# Mutating a minibinder against an HTH DNA-binding domain-containing protein

The target is an HTH DNA-binding domain-containing protein.

Target sequence: MTNNNADNFYIERAKWLDYVHARRDFTHAEFRVAYFIVSKINPTDDCMWYSVKRIAKETPASLATVEKTIAKLDACRLILIGKRKIGRQTLDTYAFRMPLDAEDQAFKAEKKKRKKTGGRKRRVSKSEIRRVSKNET

Starting minibinder: SRRARRLRARLEMLELVRPRIQAALEEKGLGRAAESVREHGRYVRRLLDEGDPASLDEAEEALRTYARYPRFLRHSVPKGLAEELERIERAAR

Co-folded model of the target and the binder:
Amino acid sequence: MTNNNADNFYIERAKWLDYVHARRDFTHAEFRVAYFIVSKINPTDDCMWYSVKRIAKETPASLATVEKTIAKLDACRLILIGKRKIGRQTLDTYAFRMPLDAEDQAFKAEKKKRKKTGGRKRRVSKSEIRRVSKNET
Amino acid sequence: SRRARRLRARLEMLELVRPRIQAALEEKGLGRAAESVREHGRYVRRLLDEGDPASLDEAEEALRTYARYPRFLRHSVPKGLAEELERIERAAR
């Protein structure tokens, strides 16, 4: 019995990881968090629901870094955030997805707009660019 | 055109439930997820409307992801709706 859903899942996860890896606006720590999140998604459930605390514990990343990474992934439309109630607790669920072309174009246009209005007024160097990226995420 | 009709029929089966998925997500404060579901369905439809071979290739790939949204969100919607979504997804394959 072949499982075409599982084969497609692993192809899409590989594409997703390559995309995130190539982006210049994620730090090394943020990529490790992103990798961990999708590594815990299985093709049966198509999402995962580890708490932020557990994600931080199992990655060498602070709670703040994990929260920032999740927020960045969500803003870029790279994850889909849902909710799961387990007993009295409600946990966030995370599924990965590639941005649609329209979403990607909207993100690029918004980034270009911020660069015109905000980024040019600040003195920007190679080190400042890295510092600003870290601080603003 | 036979390929396009098959893909469109599959899309339309999933679109039967999309408004209810969106309503359930919005009720839970998951507006970003609701927007993603809506935009994904619109994206597939736009590609099918274009109809050239490259657009149909991309539509088929995007439709495979769209068909997985019931699984992505099965914990975020009421149980009865989740069961209905699984039946629709299975039939849409």

All structures and binding effects described here are computer predictions, not laboratory measurements.

## 1. R10F+Y43R

R10F+Y43R is computed to be strongly unfavorable. In the parent, the binder's R10 makes no lasting target contact from helix 1, while Y43 in helix 2 rests against the target's L100. Arginine is probably a poorer partner for leucine than an aromatic ring is, but the variant cannot be placed reliably on the target, and either mutation could be responsible.

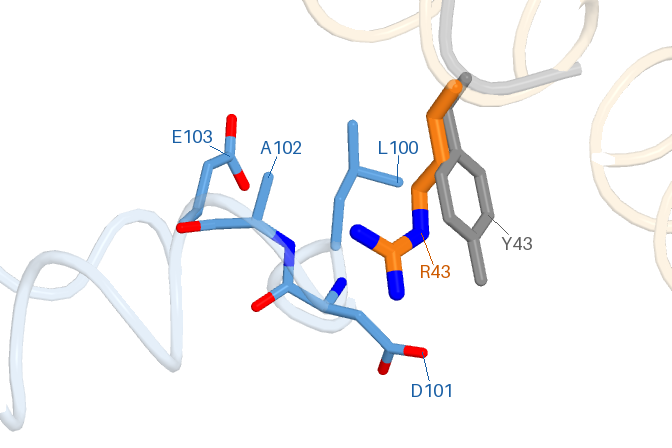
Y43R near target L100 and E103, with the variant overlaid on the parent's pose, the old side chain in gray, the new one in orange and target residues in blue. These views use one predicted model apiece and draw its polar contacts as dashes; a bond that most other predictions lack is treated as absent in the text.

## 2. A54E+S76Q

This pair is expected to hurt binding badly. Position 54, in binder helix 3, has no steady contact as either alanine or glutamate. In the loop after that helix, S76 hydrogen-bonds to the backbone of target K83; glutamine keeps the bond and also touches G82.

Nearby, binder F72 loses target D46 and binder H75 loses target W49, although binder R68 gains a salt bridge to target E12. The longer side chain may unsettle the loop, but this variant cannot separate the two mutations.

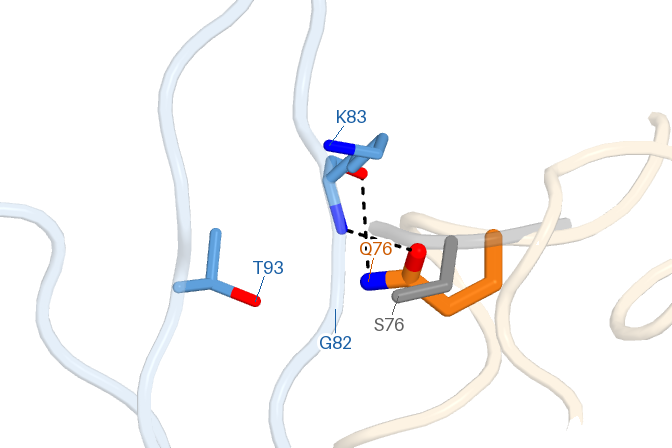
S76Q beside target G82, K83 and T93, with the parent overlaid on the new pose.

## 3. L30D+H75W

L30D+H75W is computed to be unfavorable. The binder's loop residue L30 lies against G82 and K83 on a target strand, and aspartate retains only K83. Tryptophan at 75 touches the same target residues as histidine, W49 and R84, while binder R74 gains a hydrogen bond to the backbone of target D45. Losing leucine's nonpolar cover could explain the result, though so could the bulkier ring.

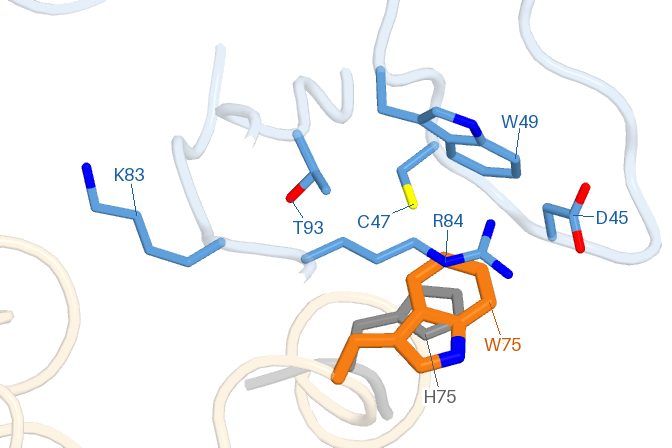
H75W among target D45, W49, K83 and R84.

## 4. S76Q

By itself, S76Q is expected to hurt a great deal. Glutamine again keeps the hydrogen bond to the target's K83 backbone, and it leans against both G82 and K83. As in variant 2, binder R68 picks up target E12 while binder H75 lets go of W49.

This mutation is therefore enough to account for the earlier setback. A small serine probably lets the loop sit close to the target strand in a way that glutamine cannot.

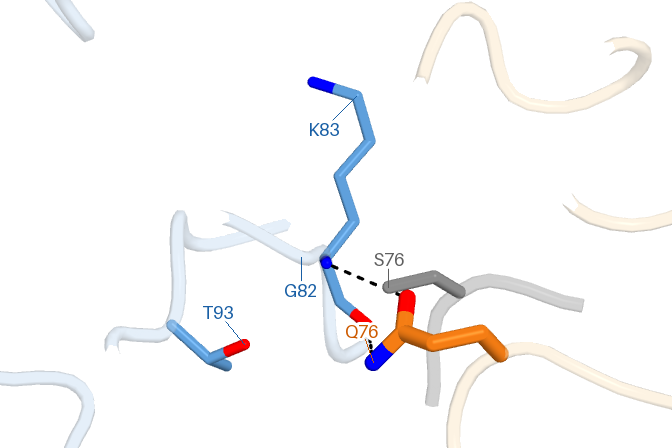
S76Q next to target G82, K83 and T93.

## 5. R32Q+R71E

The computed effect of R32Q+R71E is very unfavorable, and no dependable binding pose emerges. In the parent, R32 in helix 2 forms a salt bridge with target D74, despite lying near the positive R77. R71 in helix 3 touches target D46. Glutamine removes the charge facing one aspartate, and glutamate brings a like charge toward the other. Both are plausible costs, with unknown shares.

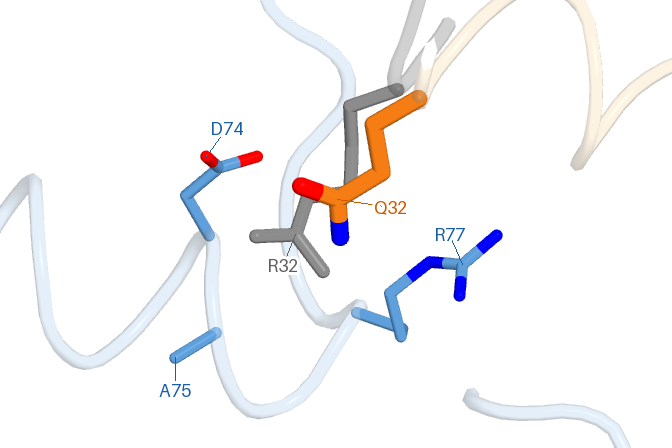
R32Q near target D74, A75 and R77, with the variant overlaid on the parent's pose.

## 6. H75T

H75T is expected to weaken binding sharply. The binder's histidine contacts both W49 and R84 on the target. Threonine keeps R84 and adds a hydrogen bond to the K83 backbone, but no longer reaches W49. The new bond apparently cannot replace the broad, flat surface of a ring. A ring may not be sufficient either, since tryptophan kept both contacts in the unfavorable variant 3.

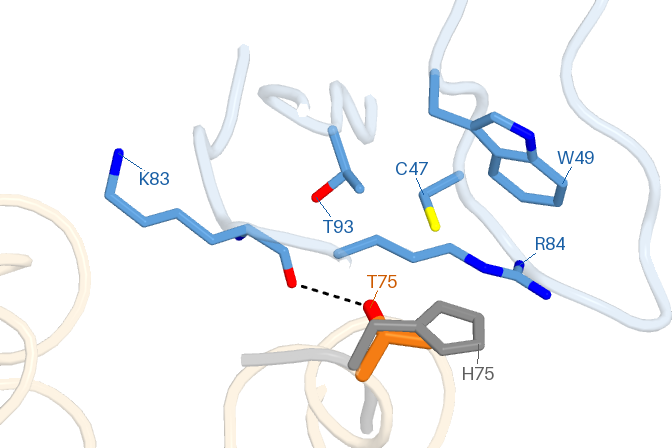
H75T with target W49, K83 and R84.

## 7. A54E

A54E alone is computed to be favorable. Where alanine had no steady partner, glutamate reaches a target helix, touching F107 and R114 and forming a salt bridge with the latter. Elsewhere, binder E39 gains a salt bridge to target R77.

A longer, acidic side chain seems to suit this positively charged stretch of the target. In variant 2, where S76Q accompanied it, E54 made neither contact. A54E is carried forward into the new parent.

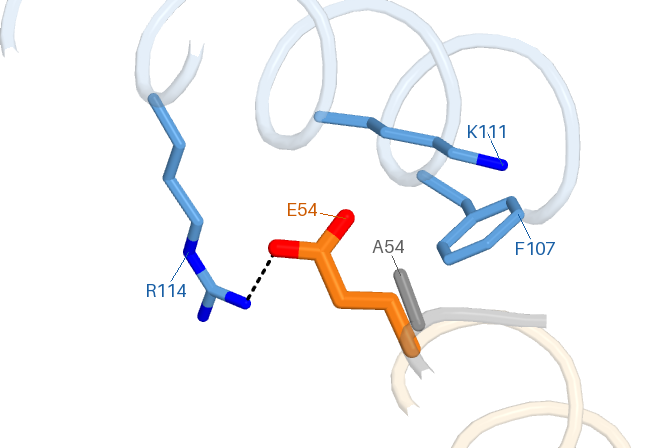
A54E facing target F107, K111 and R114, with the previous parent overlaid on the new pose.

## 8. S36D+Y69Q

Combining S36D with Y69Q is expected to hurt severely, and leaves the binder's placement uncertain. In the parent, S36 in helix 2 hydrogen-bonds to target R77 and R97. Y69 in helix 3 also bonds to R97, while its ring lies against L80.

Aspartate might look like a natural match for two arginines, but it is larger than serine and costlier to shield from water. Glutamine gives up the ring. Either change could disrupt this shared network.

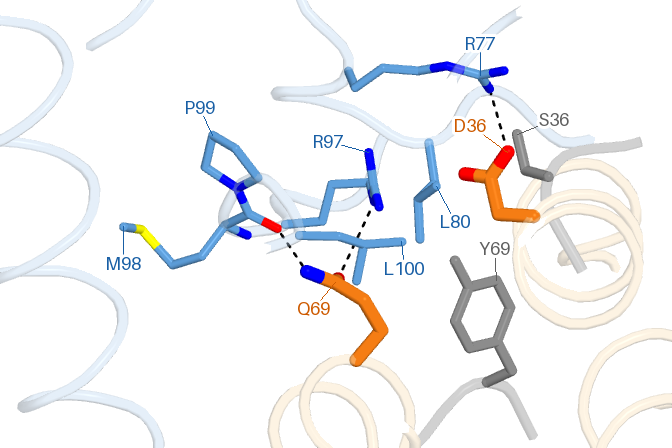
S36D and Y69Q around target R77, L80 and R97.

## 9. Y43L+R68Q

Y43L+R68Q is also computed to be highly unfavorable. The parent's Y43 contacts target L100 and D104, and its R68 forms a salt bridge with target D46. Leucine stays hydrophobic but lacks tyrosine's reach and hydroxyl, while glutamine cannot supply the positive charge. Without a trustworthy pose for the variant, these remain possible explanations.

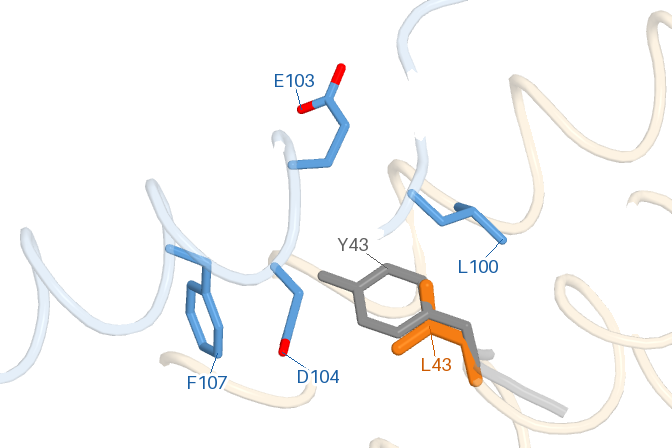
Y43L near target L100, D104 and F107, with the variant overlaid on the parent's pose.

## 10. Y43R

On its own, Y43R is expected to do major harm to binding. Tyrosine's contacts with target L100 and D104 disappear, and arginine finds no stable partner despite the acidic residues nearby. Binder S36 also loses its hydrogen bond to target R77.

Together with variants 1 and 9, this suggests that the site rewards tyrosine's shape more than charge or hydrophobicity alone, although only arginine has been tested in isolation.

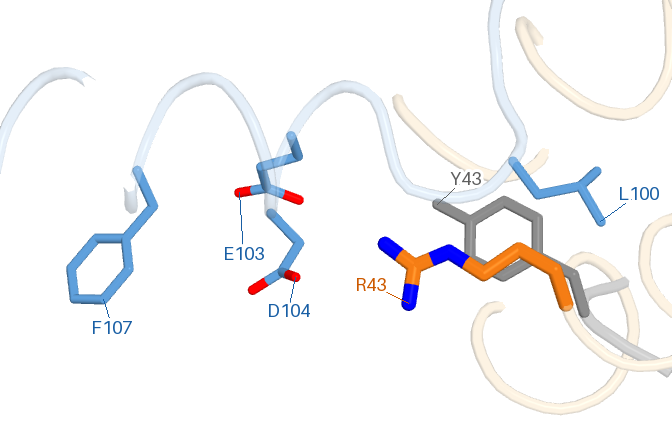
Y43R beside target L100, E103, D104 and F107.

## 11. K28D+Y69M

For K28D+Y69M, the computed effect is markedly unfavorable. K28 in binder helix 1 only grazes target K83, whereas D28 hydrogen-bonds to it through a backbone atom. Methionine at 69 preserves the contact with target L80 but loses tyrosine's hydrogen bond to R97. The salt bridge from binder R68 to target D46 goes too.

As in variant 8, the result fits a need for both tyrosine's ring and its hydroxyl, but a second mutation again clouds the attribution.

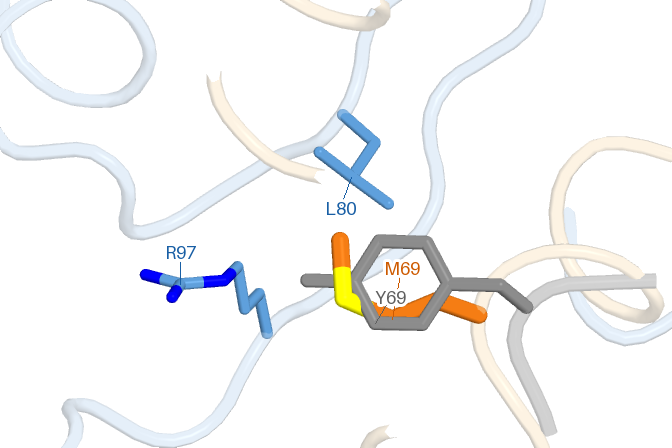
Y69M with target L80 and R97.

## 12. S55V

S55V is expected to hurt. Serine, next to E54 in binder helix 3, hydrogen-bonds to target K111. Valine has no hydroxyl to accept that bond and makes no lasting contact in its place, even with the target's F107 nearby. This edge of the interface seems better served by a polar side chain.

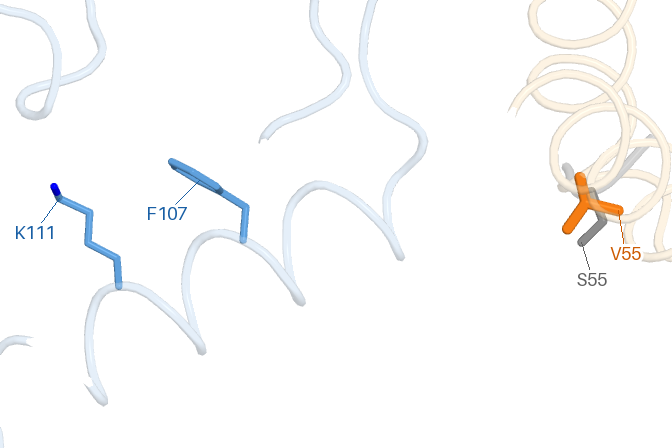
S55V near target F107 and K111.

## 13. L30K+R71W

L30K+R71W is computed to be deeply unfavorable, with no reliable arrangement of the complex. The parent's L30 covers target G82 and K83, and its R71 now forms a salt bridge with target D46. Lysine would put a positive charge beside K83, while tryptophan would swap the charge pair for a bulky ring. Both positions have now changed in two unfavorable variants each, but never alone.

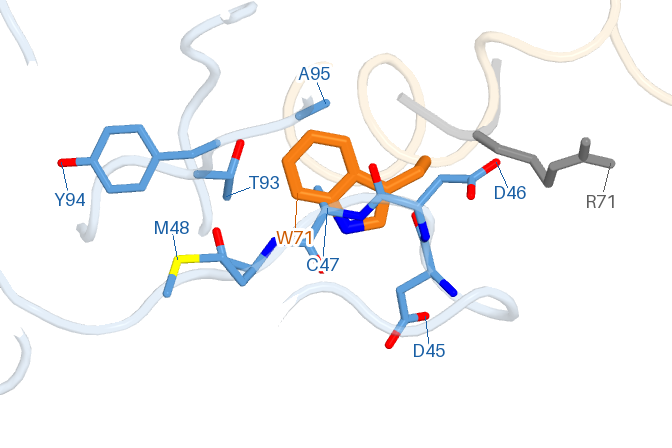
R71W near target D45, D46 and C47, with the variant overlaid on the parent's pose.

## 14. F72Y+R93F

This combination is expected to hurt binding. F72 in binder helix 3 sits against target D46, L80 and A95, and tyrosine keeps all three. At the binder's C-terminus, R93 brushes target M1 and T2, while phenylalanine has no steady contact. The contacts offer no clear explanation, though an added hydroxyl may be awkward near the nonpolar L80 and A95.

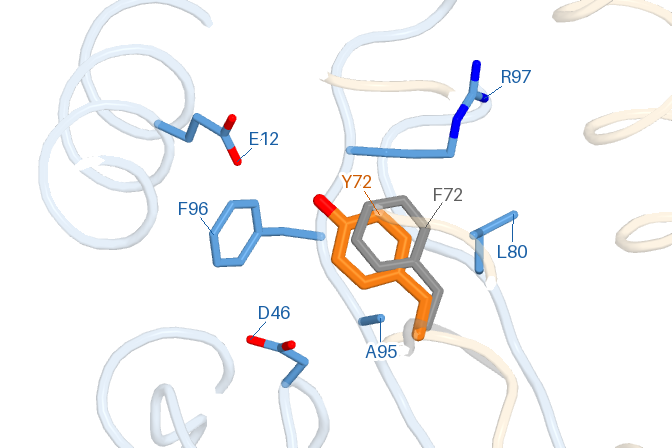
F72Y among target D46, L80, A95 and R97.

## 15. L16I+A92M

L16I+A92M is computed to be favorable. Neither position, in binder helices 1 and 4 respectively, has a steady target contact before or after. Elsewhere, binder A33 settles against target L80 and binder R68 gains a hydrogen bond to the backbone of target F96, while binder R74 loses its side-on contact with target D45.

The benefit may be indirect, perhaps through how the binder's helices fit together, and neither mutation can be credited alone. Both join A54E in the parent.

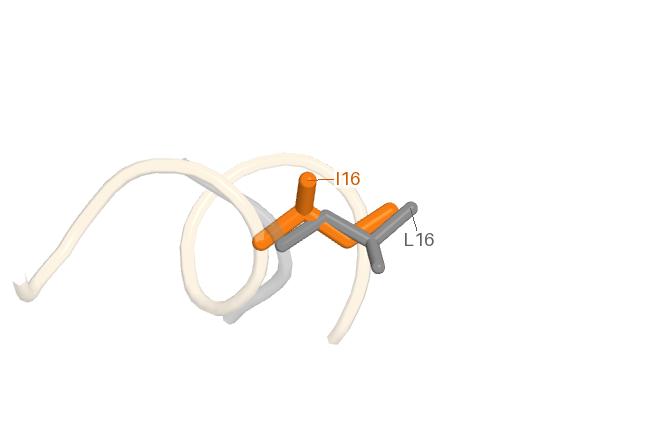
L16I, with no target residue close enough to be shown.

## 16. L47Y+R68F

L47Y+R68F is expected to hurt greatly, and the modelled pose becomes unreliable. In the parent, L47 in helix 2 touches target F107. R68 forms a salt bridge with target D46, lies against F96 and hydrogen-bonds to its backbone. Phenylalanine could make neither polar interaction, and tyrosine at 47 might crowd F107. Both substitutions at 68 remove its charge, but each comes with another mutation.

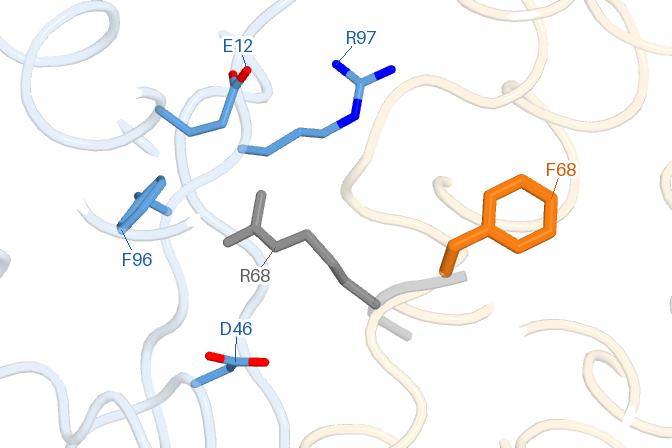
R68F near target E12, D46, F96 and R97, shown as a close-up.

## The resulting design

The best design overall is variant 15, carrying L16I+A54E+A92M. It is predicted to bind far better than the starting minibinder, with a confidently modelled interface.

Final sequence: SRRARRLRARLEMLEIVRPRIQAALEEKGLGRAAESVREHGRYVRRLLDEGDPESLDEAEEALRTYARYPRFLRHSVPKGLAEELERIERAMR

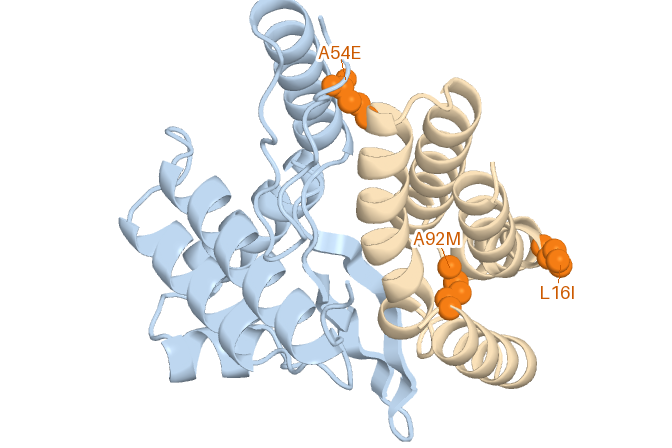
The final complex, with the target in pale blue, the binder in pale orange and the side chains that differ from the start as orange spheres.

## What this target wants

The predictions favor a binder that covers the target's nonpolar patches while meeting its charges. Binder A33, Y69 and F72 gather around target L80, with Y69 also bonding to R97. H40 and Y43 cover target L100, Y43 hydrogen-bonds to D104, and L47 touches F107. L30 lies over target G82 and K83.

Around these patches, the modelled interface pairs binder arginines with target aspartates: R32 with D74, R68 and R71 with D46, and R74 with D45. The target's basic residues take polar or acidic partners: binder S36 and E39 at R77, and D52 at K111. Glutamate at binder position 54 and serine at 55 are also favored, although their direct contacts do not persist in the final model. Likewise, H75 is preferred over threonine even though it ends up touching only target R84, and a small S76 suits the K83 backbone.

The clearest changes to avoid are Y43R, H75T and S76Q, each predicted to be very costly alone, followed by S55V. Evidence from paired mutations also argues, less firmly, against putting a charge at 30, replacing Y69, or removing the positive charge at 32, 68 or 71.